The target was large ribosomal subunit protein uL23 from Nitrososphaeria, a member of a family that lies near the ribosome's peptide exit. The site comprised a loop running into a short helix and, beside it, a second loop between two strands. The binder was a 118-residue nanobody.

Target sequence: MSKETTTKAAASAAEPKKEAPKKEANATAAPTISMTAEEATSLIIAPYVTEKTFNQIEKENKLAFIVAEKASKKEIIEAIQILYEAEATEVNTTRTIRGKKAFVRFKAPEGARDLATKLGLV

Starting nanobody: QVKLEESGGGLVQAGGSLRLSCAASGRTDSIDEMGWFRQTPGKERELVAAILLFNGYTHYADSVKGRFTISRDNAKSTVYLQMNSLKPEDTAVYYCAAYDDGDQRIYWGPGTQVTVSS

Numbering ran sequentially along each chain, following no antibody scheme. Structures and outcomes alike were computed rather than measured, each binding change reflecting a prediction of that variant's interface.

At the start, the target stretch from Y48 to E51 met binder D32 and E33 of CDR1 and L52 and F54 of CDR2. Target I97 and R98, in the second loop, lay against both CDR and framework residues. CDR3 covered target T94 through I97 and reached two target lysines, K52 and K101. Each candidate was made from the best design so far, called the parent, and compared with it.

When N55M was applied in CDR2, binding was predicted to strengthen, and the candidate became the parent. Methionine only grazed target V49, as asparagine had, so its own contacts did not explain the gain. Nearby, however, binder F54 now met target F54, and binder Y57 met target V49. The less polar side chain may have helped its neighbours settle against the target.

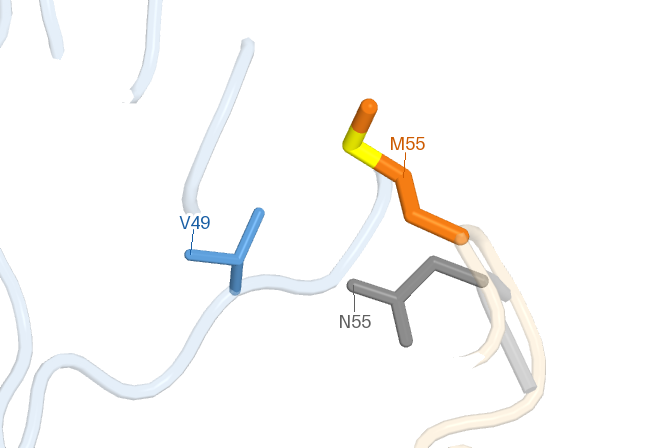
N55M beside target V49, with the old side chain in gray, the new in orange and target residues in blue. Dashes in these pictures mark polar contacts in a single prediction; a bond that most other predictions lack is treated as absent in the text.

As a result of F54K in CDR2, much predicted affinity was lost. The binder's phenyl ring had rested against target T50, E51 and F54, whereas lysine reached only E51, forming a salt bridge. The hydrogen bond from binder E33 to target Y48 was among the losses elsewhere. An ion pair, which must compete with water, was apparently a poor exchange for broad ring packing.

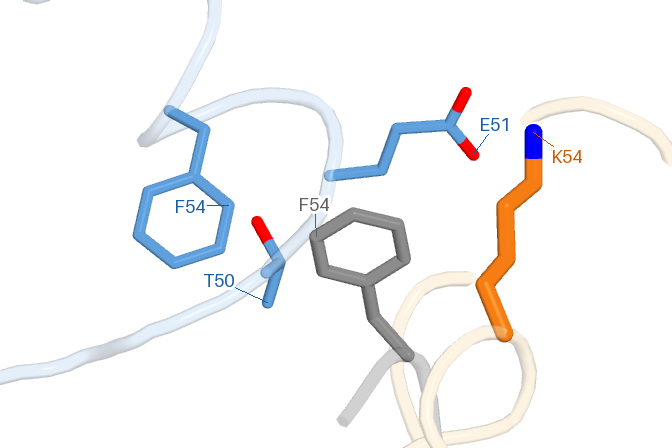
F54K with target T50, E51 and F54.

The F54R candidate was dropped, being predicted to bind far worse. Arginine also paired with target E51 and gave up target T50 and F54. This time the hydrogen bond from binder E33 survived, which pointed to the replacement of the ring by a cation as the shared cause.

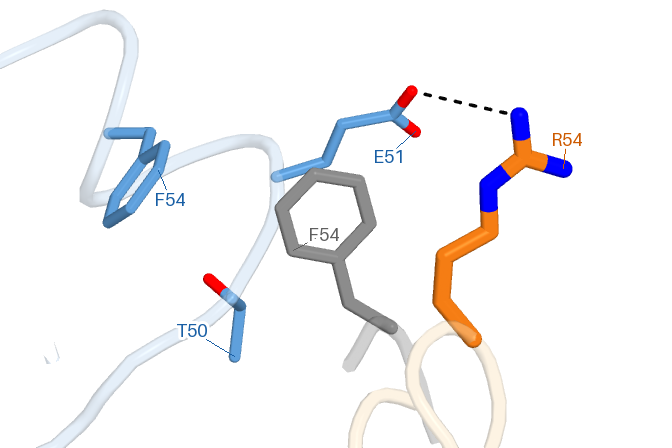
F54R with target T50, E51 and F54.

Taken on its own, Y99E in CDR3 appeared to disfavor modelled binding strongly. Glutamate kept tyrosine's contact with target T96 and added a hydrogen bond to target Y48 and a salt bridge to target K101. Yet binder E33 lost its bond to that same tyrosine, and binder D101 its bridge to that same lysine. The new carboxylate seemed to take its neighbours' partners, at the price of an aromatic ring.

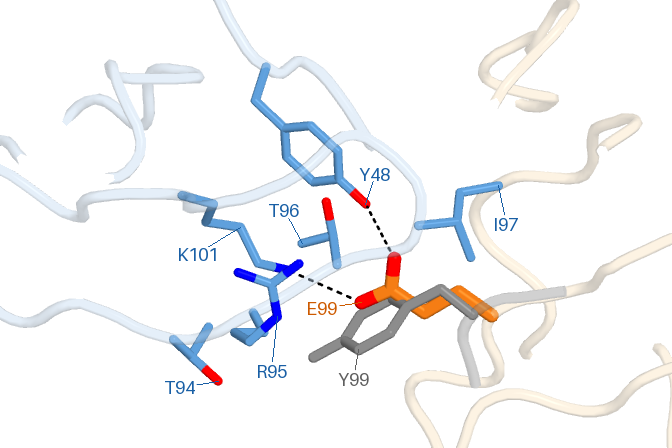
Y99E among target Y48, T94 to I97 and K101.

Introducing F54Q gave looser predicted binding. Glutamine touched only target E51 of the ring's three partners, and binder E33 again lost its bond to target Y48. The penalty was milder than with lysine or arginine, suggesting that losing the ring was costly and that positive charge added to the cost.

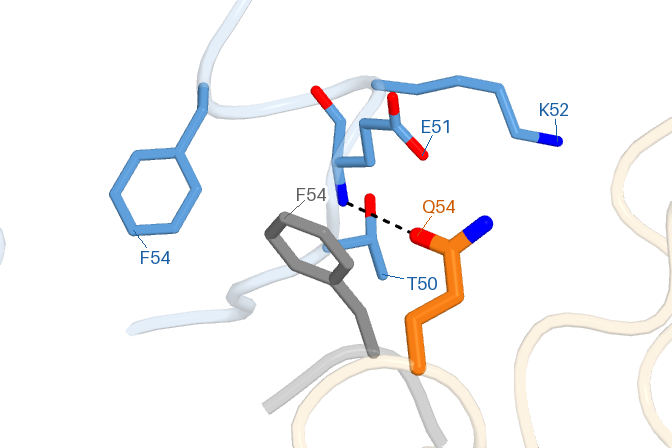
F54Q with target T50, E51, K52 and F54.

With D32Y in place in CDR1, the nanobody was expected to bind worse. Tyrosine retained aspartate's contact with target T50 and extended to target K52, while binder E33 gained a hydrogen bond to the backbone of target R98. These added contacts did not account for the decline, though a bulky ring may have been awkward to accommodate here.

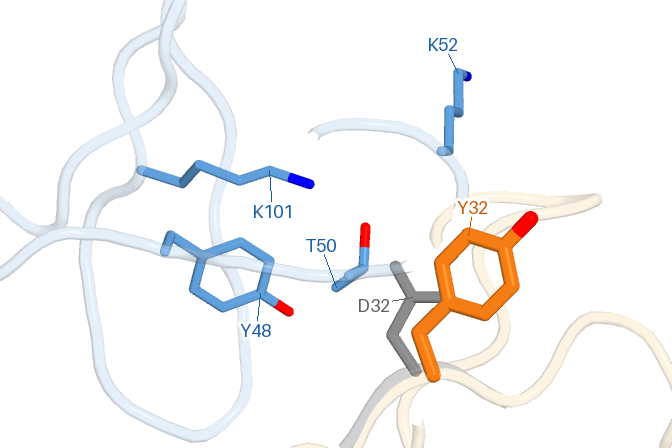
D32Y with target Y48, T50, K52 and K101.

When L52V was applied in CDR2, the computed interaction weakened sharply. Leucine had lain against target Y48 and V49, and valine kept only Y48. Both side chains are hydrophobic, but valine is shorter and branches closer to the backbone, so reach and shape probably mattered.

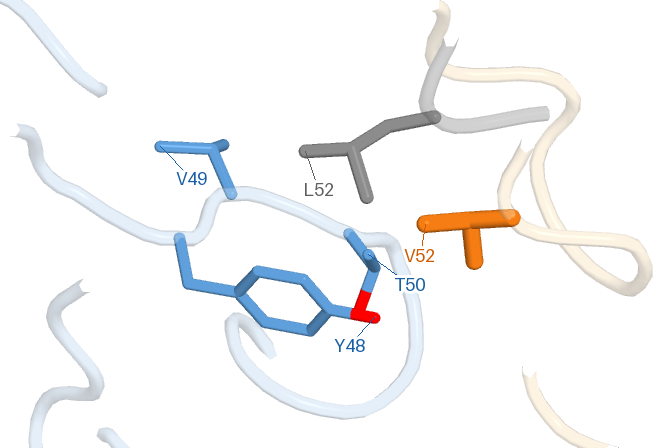
L52V with target Y48, V49 and T50.

As a result of D101T in CDR3, predicted affinity fell. Aspartate had formed salt bridges with target K52 and K101, while neutral threonine merely brushed K52. The likely cost was leaving two neighbouring positive charges without their acidic partner.

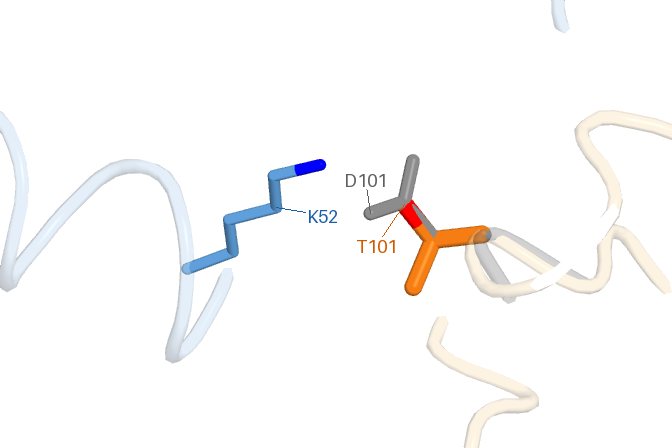
D101T near target K52, with the old binder laid onto the new pose.

The candidate combining M34S in CDR1, L52S in CDR2 and Y99F in CDR3 was dropped for far worse predicted binding. In the parent, these positions had respectively skimmed target I97, covered target Y48 and V49, and met target T96. The candidate could not be placed reliably, so its contacts were unknown. Shortening binder L52 was a reasonable suspect after the valine result, but no substitution could be singled out.

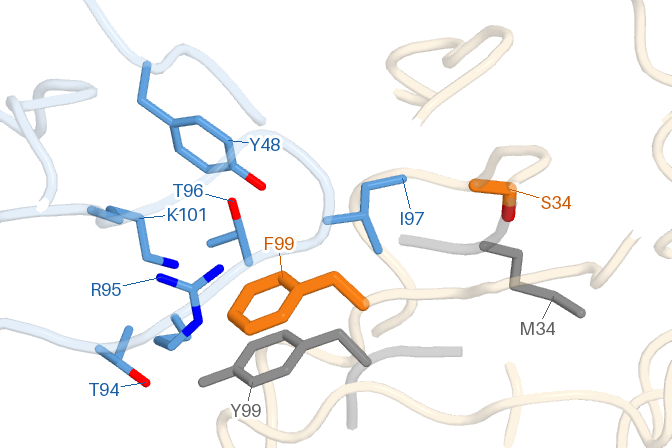
Y99F and M34S with target Y48, T94 to I97 and K101.

Taken on its own, D101E appeared to favor modelled binding, and it joined N55M in the parent. Glutamate preserved the salt bridges to target K52 and K101 and also packed against K52, while binder E33 added packing against target Y48. One extra methylene plausibly let the same charge reach its partners more comfortably.

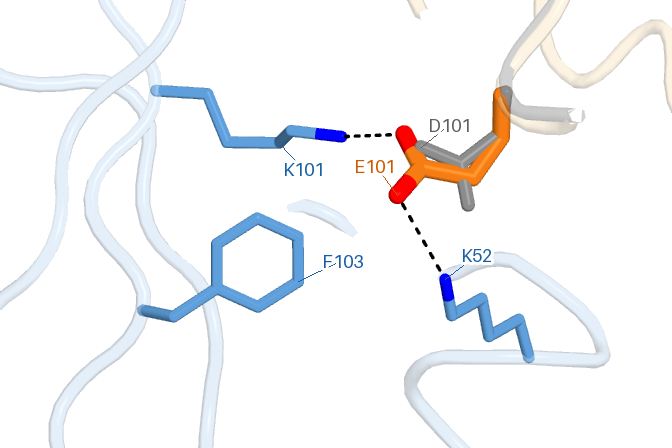
D101E with target K52, K101 and F103, the old binder laid onto the new pose.

Introducing L52P, Y57H and H59Y together in CDR2 gave much looser predicted binding. The nanobody shifted, and proline retained neither of leucine's contacts with target Y48 and V49. Binder position 57 traded target V49 for a backbone hydrogen bond to target R98, while position 59 kept only a faint contact with that arginine. Binder E33 gained a salt bridge to it but stopped packing against target Y48. The set seemed to draw the binder away from the first loop, although the share of each substitution was unresolved.

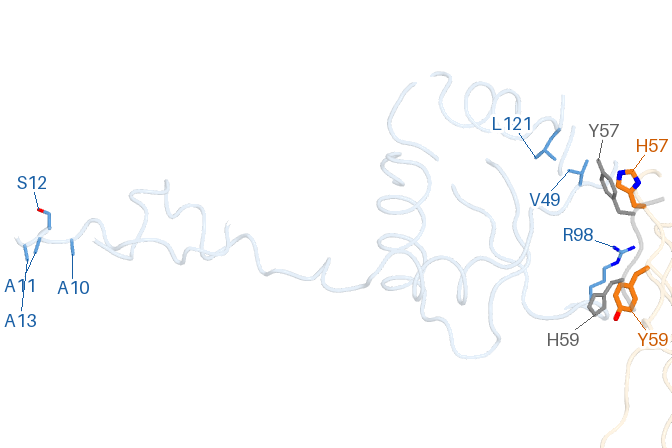
Y57H and H59Y with target residues including V49, R98 and L121.

With D29S in place in CDR1, the nanobody was expected to bind about the same, and the parent was retained. Neither side chain made a lasting contact with the target, consistent with a position outside the interface.

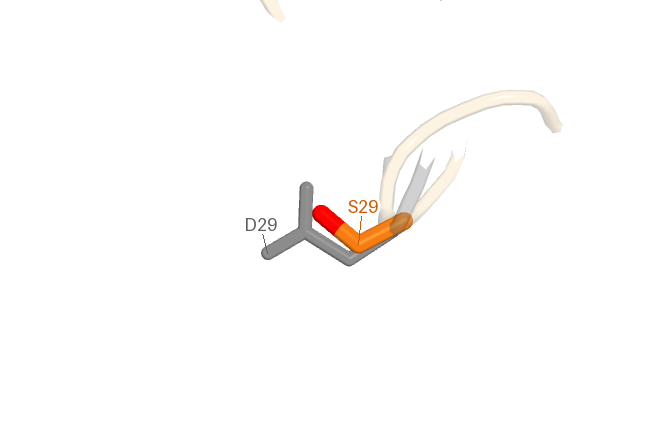
D29S, with no target residue close enough to be drawn.

When Q104D was applied in CDR3, binding was predicted to weaken. Aspartate turned a glancing contact with target T94 into a hydrogen bond, and binder Y99 gained one to target K101. Meanwhile binder L52 lost target V49, and binder E101 lost its bridge to target K52. The local gains may have been outweighed by adjustments across the interface.

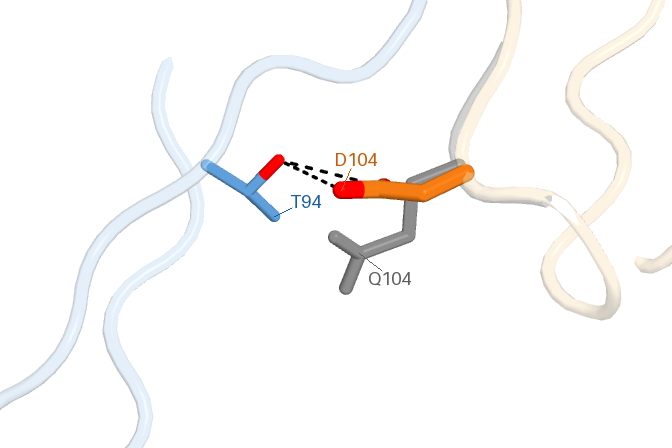
Q104D beside target T94.

As a result of A97Y at the base of CDR3, computed affinity fell steeply. Alanine had sat just within reach of target I97, whereas tyrosine only skimmed target R98 in a shifted pose. Binder E33 gained a salt bridge to that arginine but lost its packing against target Y48 and I97, and binder Y99 left target T96. The small alanine had probably provided room for the target's second loop.

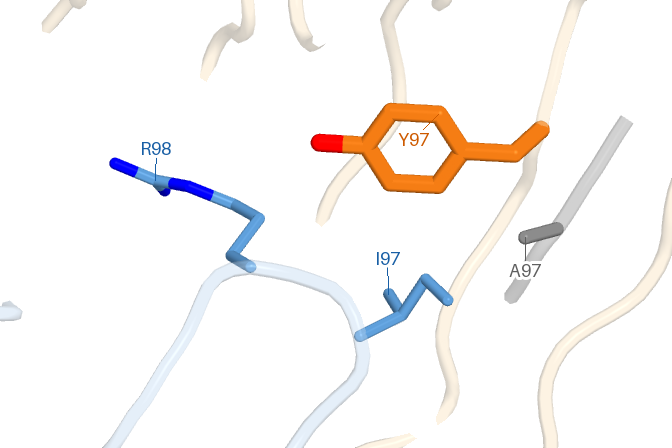
A97Y with target I97 and R98.

The candidate combining S30G and D32A in CDR1 with Q104D in CDR3 was predicted to bind better, and all three substitutions passed into the parent. Binder position 30 stayed out of contact, alanine met target T50 as aspartate had, and position 104 still only grazed target T94. The pose shifted, however. Binder Y99 now packed against target K101 and hydrogen-bonded to it, and binder E101 exchanged its bridge to target K52 for a hydrogen bond to target T50. Since Q104D alone had been unfavorable, the CDR1 changes presumably offset or altered its effect. The bridge to K52, missing in both candidates, was evidently dispensable in this setting.

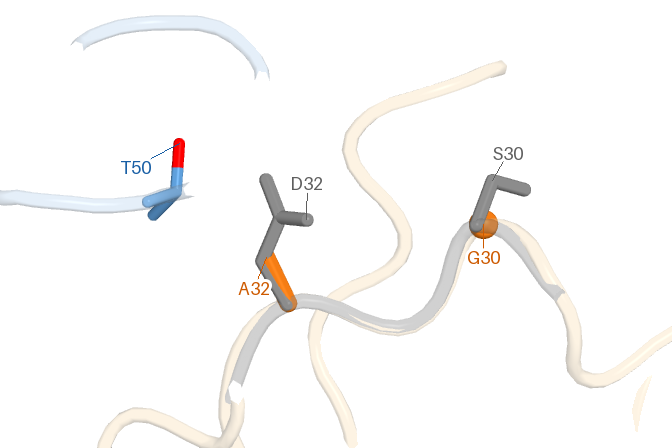
D32A and S30G with target T50, the old binder laid onto the new pose.

Taken on its own in this new parent, F54Q again appeared to disfavor modelled binding. Glutamine made hydrogen bonds to both the backbone and the side chain of target E51, but gave up target T50 and F54, and binder A32 also parted from target T50. Even two hydrogen bonds seemed unable to replace the ring's packing.

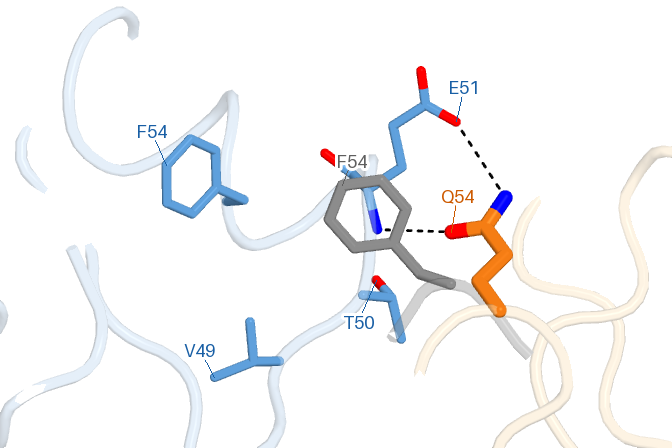
F54Q with target V49, T50, E51 and F54.

Introducing E33K in CDR1 gave far looser predicted binding. Glutamate had linked both halves of the site, hydrogen-bonding to target Y48 and lying against target Y48, I97 and R98. No dependable arrangement emerged for the candidate. Lysine cannot accept that hydrogen bond and would bring positive charge near the target's arginine, either of which could have contributed.

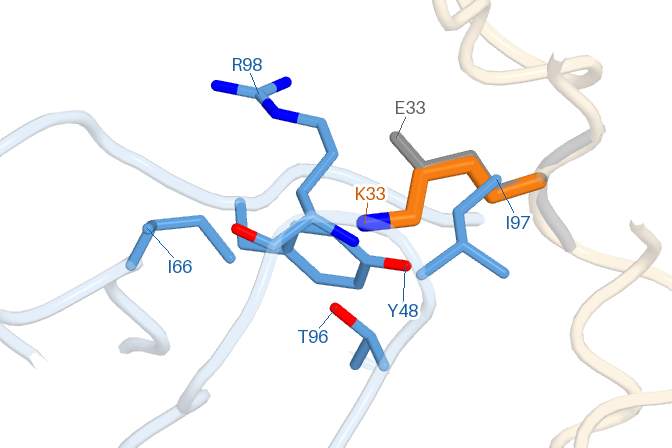
E33K laid onto the earlier design's pose, with target Y48, I66 and T96 to R98.

With E101F in place, the nanobody was expected to bind far worse. Phenylalanine still lay against target K52 but lost the hydrogen bond to target T50 and the salt bridge to target K101, and binder Y99 no longer packed against the latter. New hydrogen bonds from binder H59 and D104 did not compensate. As with threonine earlier, the result suggested that this position needed a carboxylate.

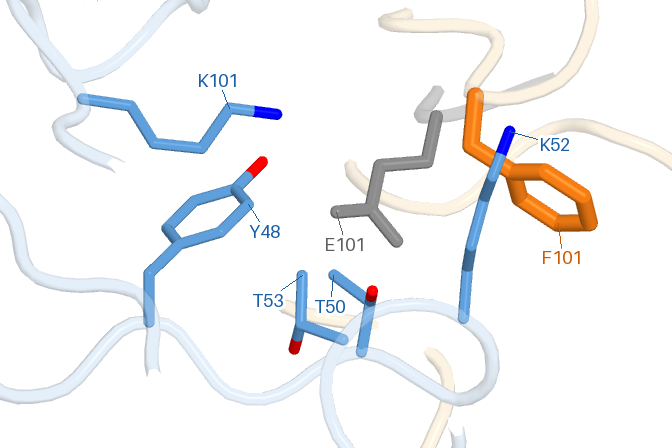
E101F with target Y48, T50, K52, T53 and K101.

When L52I in CDR2 was applied with Y99H and I106R in CDR3, the computed interaction weakened greatly. Isoleucine at binder position 52 kept target Y48 and added target T50. Histidine touched only target I97, abandoning tyrosine's contacts with target Y48, T96 and K101. Arginine kept target I97 but replaced packing against target T96 with a hydrogen bond to its backbone. Loss of the tyrosine's contacts was a plausible cause, though the three effects could not be separated.

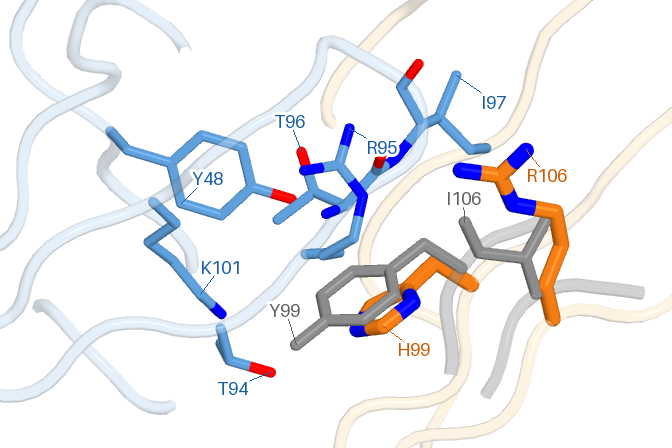
Y99H and I106R with target Y48, T94 to I97 and K101.

The best design overall carried S30G, D32A, N55M, D101E and Q104D. It was predicted to bind far better than the starting nanobody, and its interface was modelled with confidence.

Final nanobody: QVKLEESGGGLVQAGGSLRLSCAASGRTDGIAEMGWFRQTPGKERELVAAILLFMGYTHYADSVKGRFTISRDNAKSTVYLQMNSLKPEDTAVYYCAAYDEGDDRIYWGPGTQVTVSS

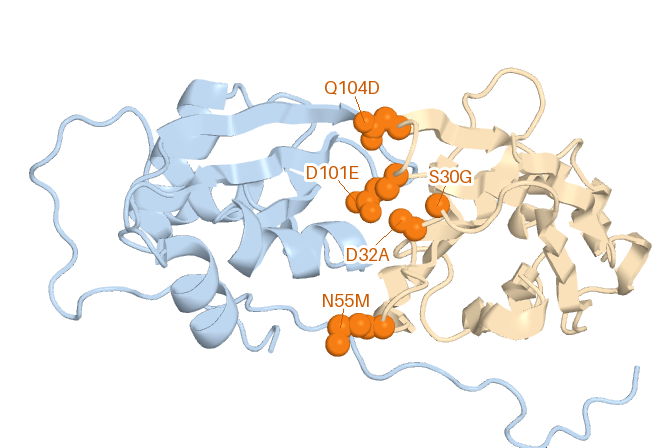
The final complex, with the target in pale blue, the binder in pale orange and side chains that differ from the start as orange spheres.

The predictions favored a binder that combined well-placed acids with close hydrophobic packing. Glutamate suited binder position 33, between target Y48, I97 and R98. It also suited binder position 101, facing target T50, K52 and K101, where it outperformed aspartate and both neutral replacements fared poorly. Binder position 54 favored phenylalanine spread across target T50, E51 and F54, while position 52 favored leucine against target Y48 and position 55 preferred methionine to asparagine. Tyrosine served best at binder position 99, against target Y48, T96 and K101. Binder F37 and I106 flanked target I97, and binder L47, A50 and H59 met target R98, although none of these was tested alone. Glycine, alanine and aspartate at binder positions 30, 32 and 104 were supported only as a set.

The changes to avoid in the binder, according to the predictions, were polar or cationic replacements for F54, a shorter side chain at 52, bulky rings at 32 or 97, charge reversal at 33, loss of the acid at 101 and a competing acid at 99. A new salt bridge or hydrogen bond was generally a poor bargain when it cost packing already in place.